Ribonuclease VapC, a bacterial protein, is the target here, and the binder is a small helical protein of 69 residues.

Target sequence: MIILDTNVLSELIRVEADPRVVAWMDVQPRQSLATTAVTKAELLFGVERLADGKRKAALTQLVAAILERFAERVLPFTEADAASYAGIVAGRVRIGRPILPLDAQIAAIALSRGAAVATRDGDFEGCGVELINPWST

Starting binder: DEDEEFDYLADIVLRAIRKFFPPNVSWEELQFYYYLAFQAIDNHDAEALKEIIDSISEKAGVDVYEYFQ

Modelled complex:
């Protein structure tokens, strides 16, 4: 299982998405790709904050279409992830490289499930999860 | 009324891409159709929207306009 973080899915909603990311997505078995409720919230917020108009309406539909392709593979942050979250945040603070709380939740979900995280370089280093960078493959 | 037609076509194309492409197309093709739709919307190009809808109808084997009545 590969959990796609927010910056990977955000790339798909760009007008000119990086073809390396799109091609990487297409070579993955569809059932191996998941995302999180945290990423869903971030994508929905990103659209909600836009000015009303046809562009916001179109991006709302695109985000919905992308999220529907994951359906049952939008993973929640739950009580079962709490220990992983605490360990990740504390570990990053100890090395002087604090992690954003939302990224720590994504990393905790992945760590609890033994999943890799697809992301850009540096976001999830030192969290104990396998990292894949679709921009460099 | 051209504005009403444009708004109708814009809604139809986005609903059609969402309905007919998620399980059966690559991420590349999905993104490409959304890119075409965004270009047509930004340019207020109703004819481009019709062409996109016709392309979807052909690929999906349905009459998109009739489906969304």
């Amino acid at each position: 299982m590969i959990i796609l973080d927010t910056n990977v899915l955000s790339e798909l909603i760009r007008v000119e998405a990086d073809p390396r990311v799109v091609a990487w997505m297409d070579v993955q078995p569809r059932q191996s790709l998941a995302t999180t409720a945290v990423t869903k919230a971030e994508l929905l917020f990103g659209v909600e904050r836009l000015a009303d108009g046809k562009r916001k309406a179109a991006l709302t539909q695109l985000v919905a279409a992308i999220l529907e392709r994951f359906a049952e593979r939008v993973l929640p942050f739950t009580e079962a992830d709490a220990a992983s979250y605490a360990g990740i945040v504390a570990g990053r603070v100890r090395i002087g490289r604090p992690i954003l709380p939302l990224d720590a939740q994504i990393a905790a979900i992945a760590l609890s499930r033994g999943a890799a995280v697809a992301t850009r370089d540096g976001d999830f280093e030192g969290c104990g999860v396998e990292l894949i960078n679709p921009w460099s493959t | 009324d051209e504005d009403e037609e444009f708004d109708y076509l814009a809604d139809i194309v986005l609903r059609a891409i969402r309905k007919f492409f998620p399980p059966n197309v690559s991420w590349e093709e999905l993104q490409f159709y959304y890119y075409l739709a965004f270009q047509a919307i930004d340019n207020h190009d109703a004819e481009a929207l019709k062409e996109i809808i016709d392309s979807i109808s052909e690929k999906a084997g349905v009459d998109v306009y009739e489906y969304f009545q």

Every structure, contact and change in binding described below comes from a computational model; none of it has been measured.

The first variant carries S26->T + E28->Y. In the baseline, S26, in the loop before the binder's second helix, only grazes target D26 and R69. E28, early in that helix, packs against target V22 and bonds to D26 through its backbone, with its negative charge close to D26's own. Once S26->T + E28->Y is in the sequence, predicted affinity is about unchanged, and the baseline stays. Y28 keeps both the V22 packing and the backbone bond, which likely explains the small effect: the charge goes, but the contacts don't.

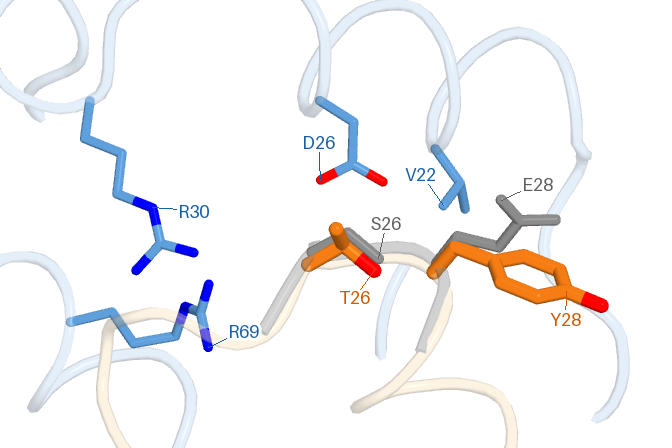
Close-up of S26->T + E28->Y, with the old side chains in gray, the new ones in orange and target residues V22, D26, R30 and R69 in blue. Only one of the repeated predictions is pictured each time, with dashes for its possible hydrogen bonds; the text counts only contacts that most of the models share.

The next variant combines S26->I + E28->D + Q31->S. S26 and E28 sit as before, and Q31, one turn further along helix 2, packs on target A17. In the presence of these three mutations, binding to the target appears diminished in the model, so none is kept. The model doesn't settle on a reliable placement, so the new contacts can't be read. One possible reason is I26, a greasy side chain placed near the charged D26 and R69, but nothing here separates the three.

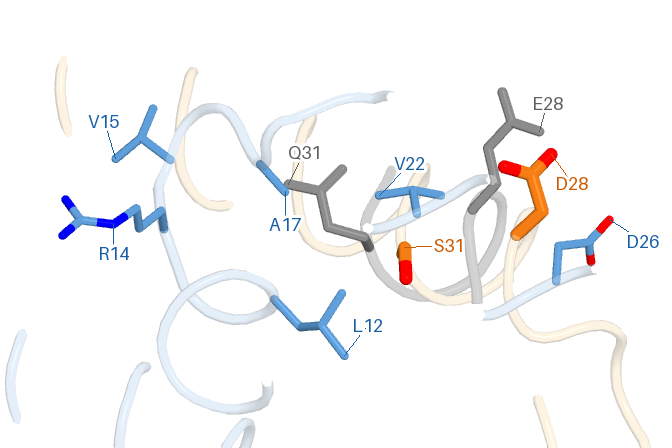
Close-up of E28->D + Q31->S, with target residues L12, R14, V15, A17, V22 and D26.

V25->A + L30->Q touches two neighbors of target R69. V25, in the loop, reaches R69 with a backbone hydrogen bond, while L30 in helix 2 packs against it. Entry: V25->A + L30->Q, binder against the target, predicted to be about level with the running best. The baseline is unchanged. A25 keeps the backbone bond, and Q30 swaps packing for a hydrogen bond to R69. That looks like an even trade, since a polar side chain can also suit arginine.

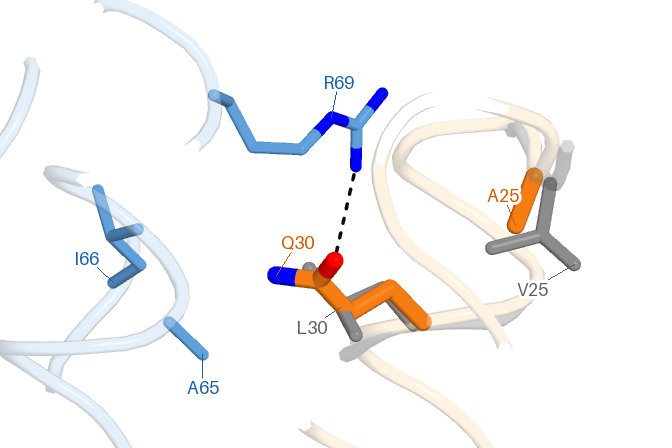
Close-up of V25->A + L30->Q, with target residues A65, I66 and R69.

R18->N + P22->V works at the end of helix 1 and in the loop after it. R18 hydrogen-bonds to target Q61, packs on A65 and forms a salt bridge with E68; P22 makes only slight contact with R69. Carrying R18->N + P22->V, the binder is probably not much different from the running best, and the mutations are dropped. N18 keeps only the A65 packing. V22 now packs on A65 and R69 and adds a backbone bond to R69, which may make up for what position 18 loses.

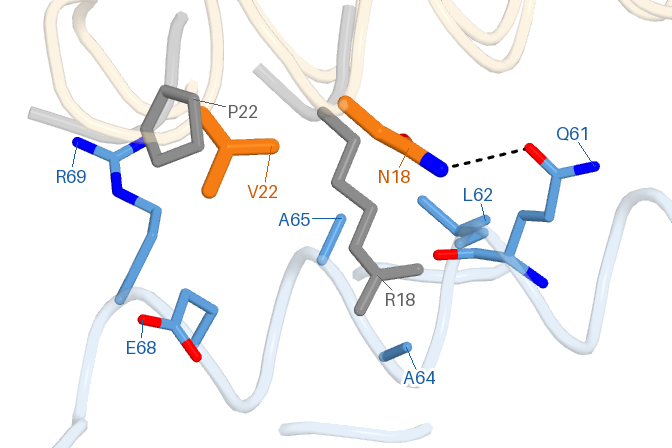
Close-up of R18->N + P22->V, with target residues Q61, L62, A64, A65, E68 and R69.

D7->W + F21->E + L30->D spreads across both helices and the loop. D7, in helix 1, forms a salt bridge with target K54; F21 has no steady contact with the target; L30 packs on R69. Once D7->W + F21->E + L30->D is in the sequence, affinity is predicted to be lower, and the baseline stands. The modelled placement is too uncertain to give new contacts. Losing the negative charge opposite K54 is a plausible cause, though the other two mutations may share it.

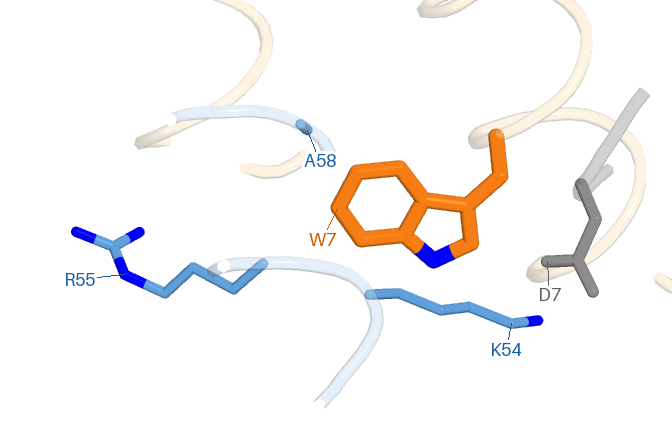
Close-up of D7->W, with target residues K54, R55 and A58.

Three helix 2 positions change in Q31->H + Y35->W + D42->N. Q31 packs on target A17, Y35 on V15, and D42 sits at the edge of R55. In the presence of these mutations, binding to the target appears more or less unaffected in the model, and they aren't carried forward. H31 packs on L12 and A17, and its side chain bonds to the backbone of R14. W35 still packs on V15, one aromatic ring replacing another. Meanwhile F38 shifts from L59 and L62 toward R55, which may cancel the gain.

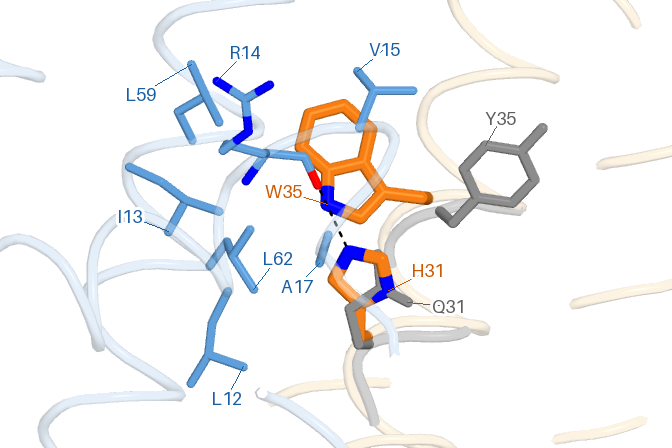
Close-up of Q31->H + Y35->W, with target residues L12, I13, R14, V15, A17, L59 and L62.

D3->E + L14->S changes helix 1. D3 has no steady contact with the target, and L14 packs on target A58. Entry: D3->E + L14->S, binder against the target, predicted to be a large improvement on the running best. Both mutations join the baseline. E3 still touches nothing, while S14 packs on A58 and also Q61. D7 and A10 now pack on K54, and R15 on Q61; Y34 lets go of A65. A small polar side chain probably suits the spot beside Q61 better than leucine, although D3->E isn't tested apart from it.

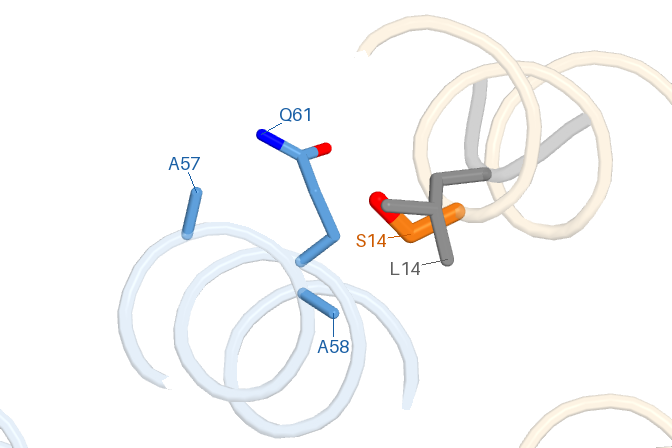
Close-up of L14->S, with target residues A57, A58 and Q61.

With those in place, A10->H + E28->I is tried. A10 now packs on target K54, and E28 keeps its place by V22 and D26. Carrying A10->H + E28->I, the binder is probably far weaker than the running best, so neither is kept. No dependable placement comes out of the model. Histidine is much bulkier than alanine, so crowding against K54 is one possible cause; the variant can't say how much belongs to position 28.

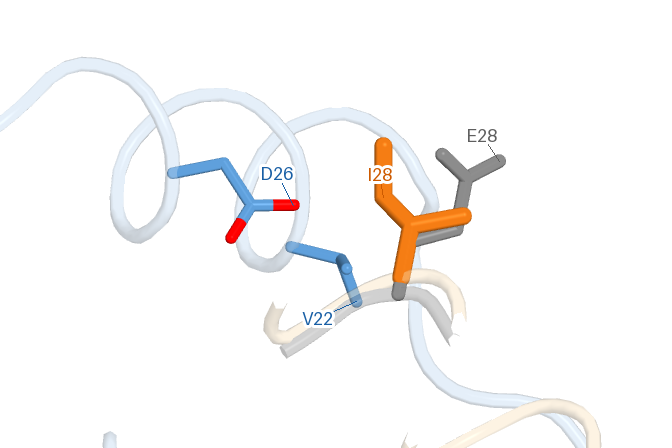
Close-up of E28->I, with target residues V22 and D26.

A10->K + R18->K + E28->R adds or keeps positive charge at three places: A10 beside target K54, R18 with its contacts to Q61, A64, A65 and E68, and E28 beside V22 and D26. Once A10->K + R18->K + E28->R is in the sequence, affinity is predicted to be far lower, and the baseline holds. Again the pose is too unsure to read. K10 would face K54, like charge to like, which may contribute. R28 near D26 looks favorable on charge alone, so charge doesn't explain everything.

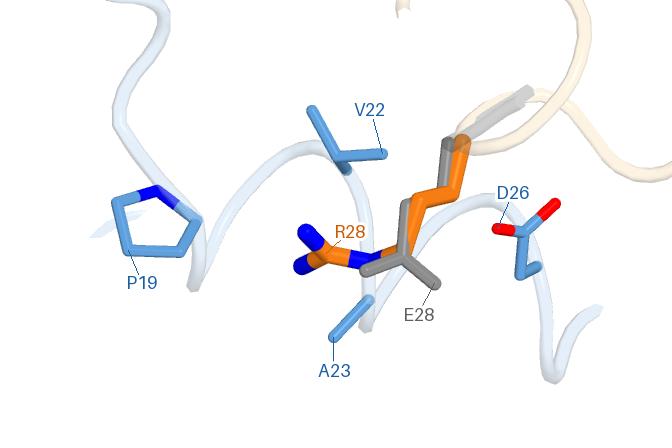
Close-up of E28->R, with target residues P19, V22, A23 and D26.

R15->K + Q31->S + E66->K follows. R15 packs on target Q61, Q31 packs on A17, and E66, in the last helix, has no steady contact with the target. In the presence of these mutations, binding to the target appears enhanced in the model, and all three enter the baseline. K15 still packs on Q61, S31 only brushes A17 and V22, and K66 touches nothing. Y35 gains packing on E16, but V25 loses a backbone bond to R30. These contacts don't clearly explain the gain.

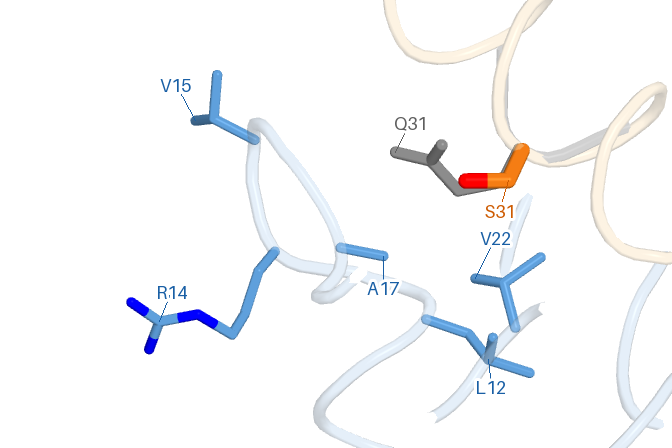
Close-up of Q31->S, with target residues L12, R14, V15, A17 and V22.

S26->T + E58->K comes next. S26 still only grazes target D26 and R69, and E58, in helix 3, has no steady contact. Entry: S26->T + E58->K, binder against the target, predicted to bring about no change from the running best. The baseline stays put. T26 packs on D26, and K58 remains clear of the target. The added methyl group seems to be tolerated here without being worth much.

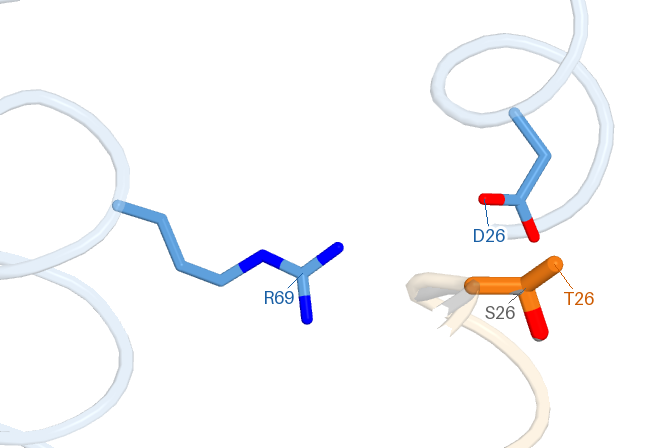
Close-up of S26->T, with target residues D26 and R69.

F6->L + E28->A pairs a helix 1 residue that currently has no steady target contact with the familiar E28, packed on target V22 and backbone-bonded to D26. Carrying F6->L + E28->A, the binder is probably weaker than the running best, and the mutations are left out. L6 packs on K54, and E3 gains a salt bridge with it. A28 keeps its backbone bond but loses V22, and L30 loses R69. The shorter side chain at 28 may account for part of the drop.

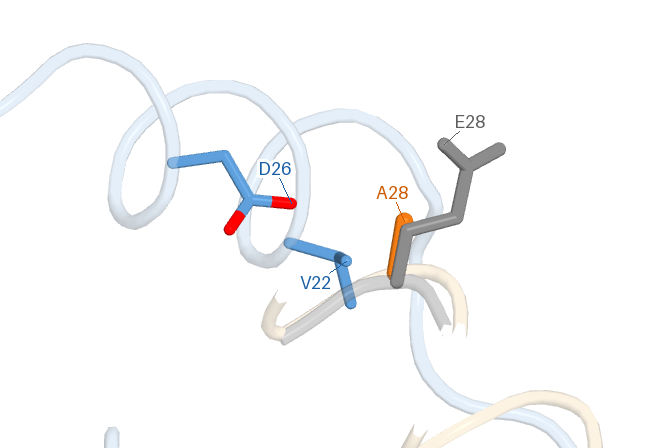
Close-up of E28->A, with target residues V22 and D26.

R18->E + I41->L reverses a charge in helix 1 and reshapes a greasy side chain in helix 2. R18 bonds to target Q61, packs on Q61, A64 and A65, and pairs with E68; I41 packs on K54. Once R18->E + I41->L is in the sequence, predicted affinity is higher, and both join the baseline. The pose shifts. E18 keeps the Q61 bond and A65 but loses E68, while L41 packs on A58 and L59. S14 now bonds to Q61 and packs on L62, and F6 packs on R55. Leucine among greasy neighbors makes sense; why glutamate should help isn't clear from its contacts.

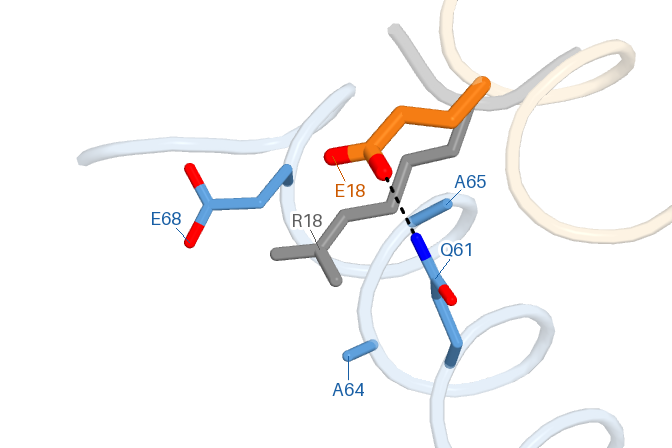
Close-up of R18->E, with target residues Q61, A64, A65 and E68.

E18->R + V25->G puts the arginine back and trims the loop. E18 bonds to target Q61 and packs on A65, and V25 makes a backbone bond to R30. In the presence of E18->R + V25->G, binding to the target appears diminished in the model, so E18 and V25 stay. R18 regains the salt bridge with E68, and G25 bonds to both R30 and R69. However, S14 loses Q61 and F21 loses its backbone bond to R69. Those losses may outweigh the gains, though the two mutations can't be separated.

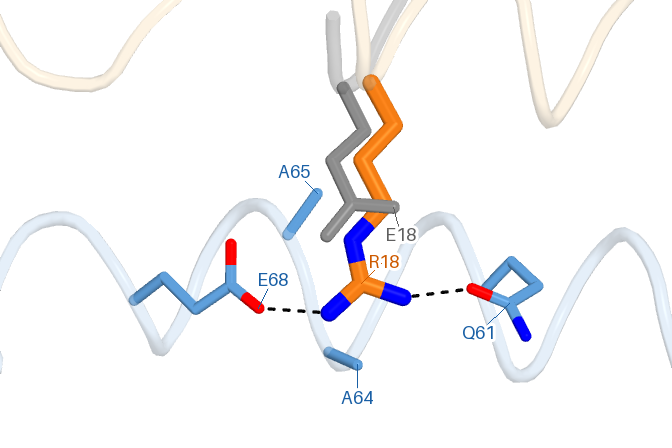
Close-up of E18->R, with target residues Q61, A64, A65 and E68.

W27->F + E28->R + Y35->E hits three contact residues in helix 2. W27 packs on target L12, M25, D26, I66 and F70, with a backbone bond to D26; E28 packs on V22; Y35 packs on V15 and E16. Entry: W27->F + E28->R + Y35->E, binder against the target, predicted to be a large regression from the running best. None is kept. The model offers no trustworthy pose. E35 would bring a negative charge up to E16, a likely problem, but the loss can't be assigned to one position.

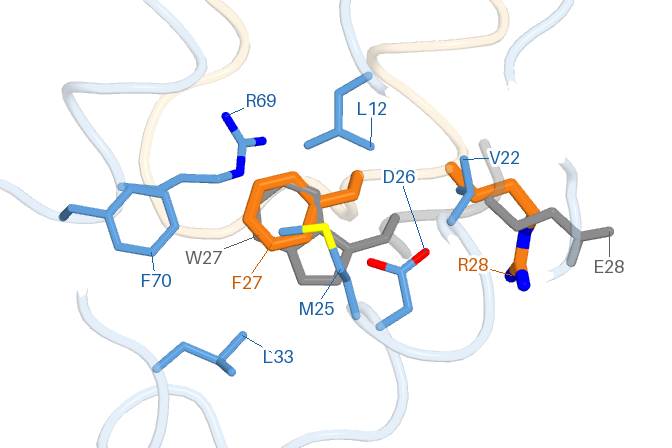
Close-up of W27->F + E28->R, with target residues L12, V22, M25, D26, L33, R69 and F70.

F32->H + F38->M changes two more helix 2 rings. F32 only skims target E16, while F38 packs on I13, R14, L59 and L62. Carrying F32->H + F38->M, the binder is probably about as strong as the running best, and the baseline is kept. H32 has no steady contact, and M38 packs on V15 and R55 instead. S14 loses Q61 and F6 loses R55, but F6, D7 and A10 all engage K54. Methionine is greasy too, and the new contacts may balance the lost ones.

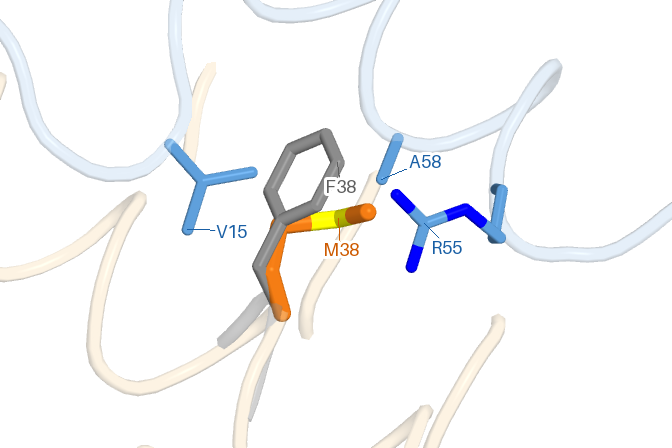
Close-up of F38->M, with the old binder laid onto the new pose and target residues V15, R55 and A58.

Y34->A + Q39->I also falls in helix 2. Y34 packs on target I13, L62 and I66, and its side chain bonds to the backbone of L62 and I66; Q39 barely reaches R14. Once Y34->A + Q39->I is in the sequence, affinity is predicted to be far lower, and the baseline stays. A34 keeps only L62, and I39 just grazes V15. D7 and A10 engage K54 and E18 packs on Q61, but S14 loses its bond to Q61. Losing the tyrosine's ring and hydrogen bonds is the likeliest reason.

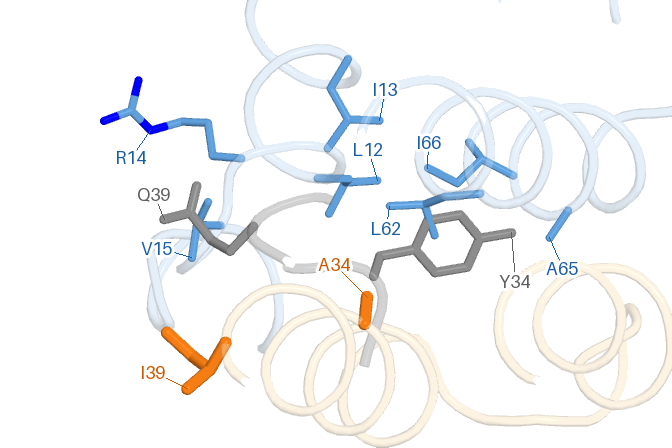
Close-up of Y34->A + Q39->I, with target residues I13, R14, V15, L12, L62, A65 and I66.

The best design is therefore the start plus D3->E, L14->S, R15->K, R18->E, Q31->S, I41->L and E66->K, and it is predicted to bind far better than the start.

Final binder: DEEEEFDYLADIVSKAIEKFFPPNVSWEELSFYYYLAFQALDNHDAEALKEIIDSISEKAGVDVYKYFQ

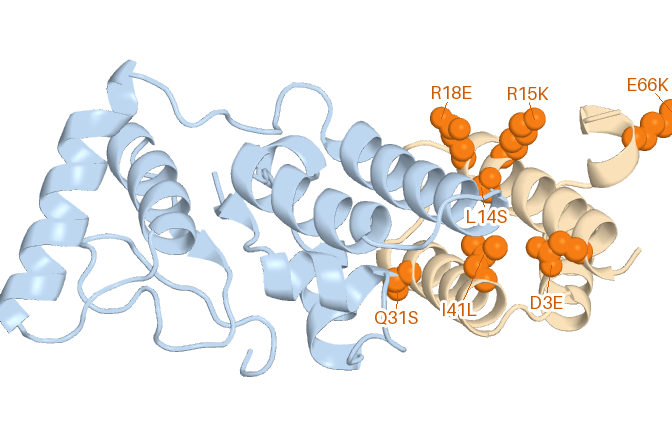
The whole final complex, with the target in pale blue, the binder in pale orange and the side chains that differ from the start as orange spheres.

What this target wants, as far as the predictions go, is a helix 2 with a greasy, largely aromatic face. W27, Y34, Y35 and F38 cover target residues from L12 to V15 and from L59 to F70. Y34 has the clearest case for staying a tyrosine. Y35 accepts tryptophan, and F38 seems to accept methionine; a charge at 35 is best avoided. L41 adds greasy contact at A58 and L59.

Position 28 is best left as glutamate: tyrosine is tolerated, but every variant with aspartate, alanine, isoleucine or arginine there is predicted to be worse, always alongside other mutations. Position 31 can be small.

On helix 1, the predictions favor a small polar residue at 14, by A58 and Q61, and small alanine at 10, by K54. Acidic D7 and D42 suit the positive K54 and R55. Glutamate at 18 looks better than arginine, but both comparisons include a second mutation. In the loop, backbone bonds to R30 and R69 do much of the work, so V25->A costs little, while glycine there is a risk.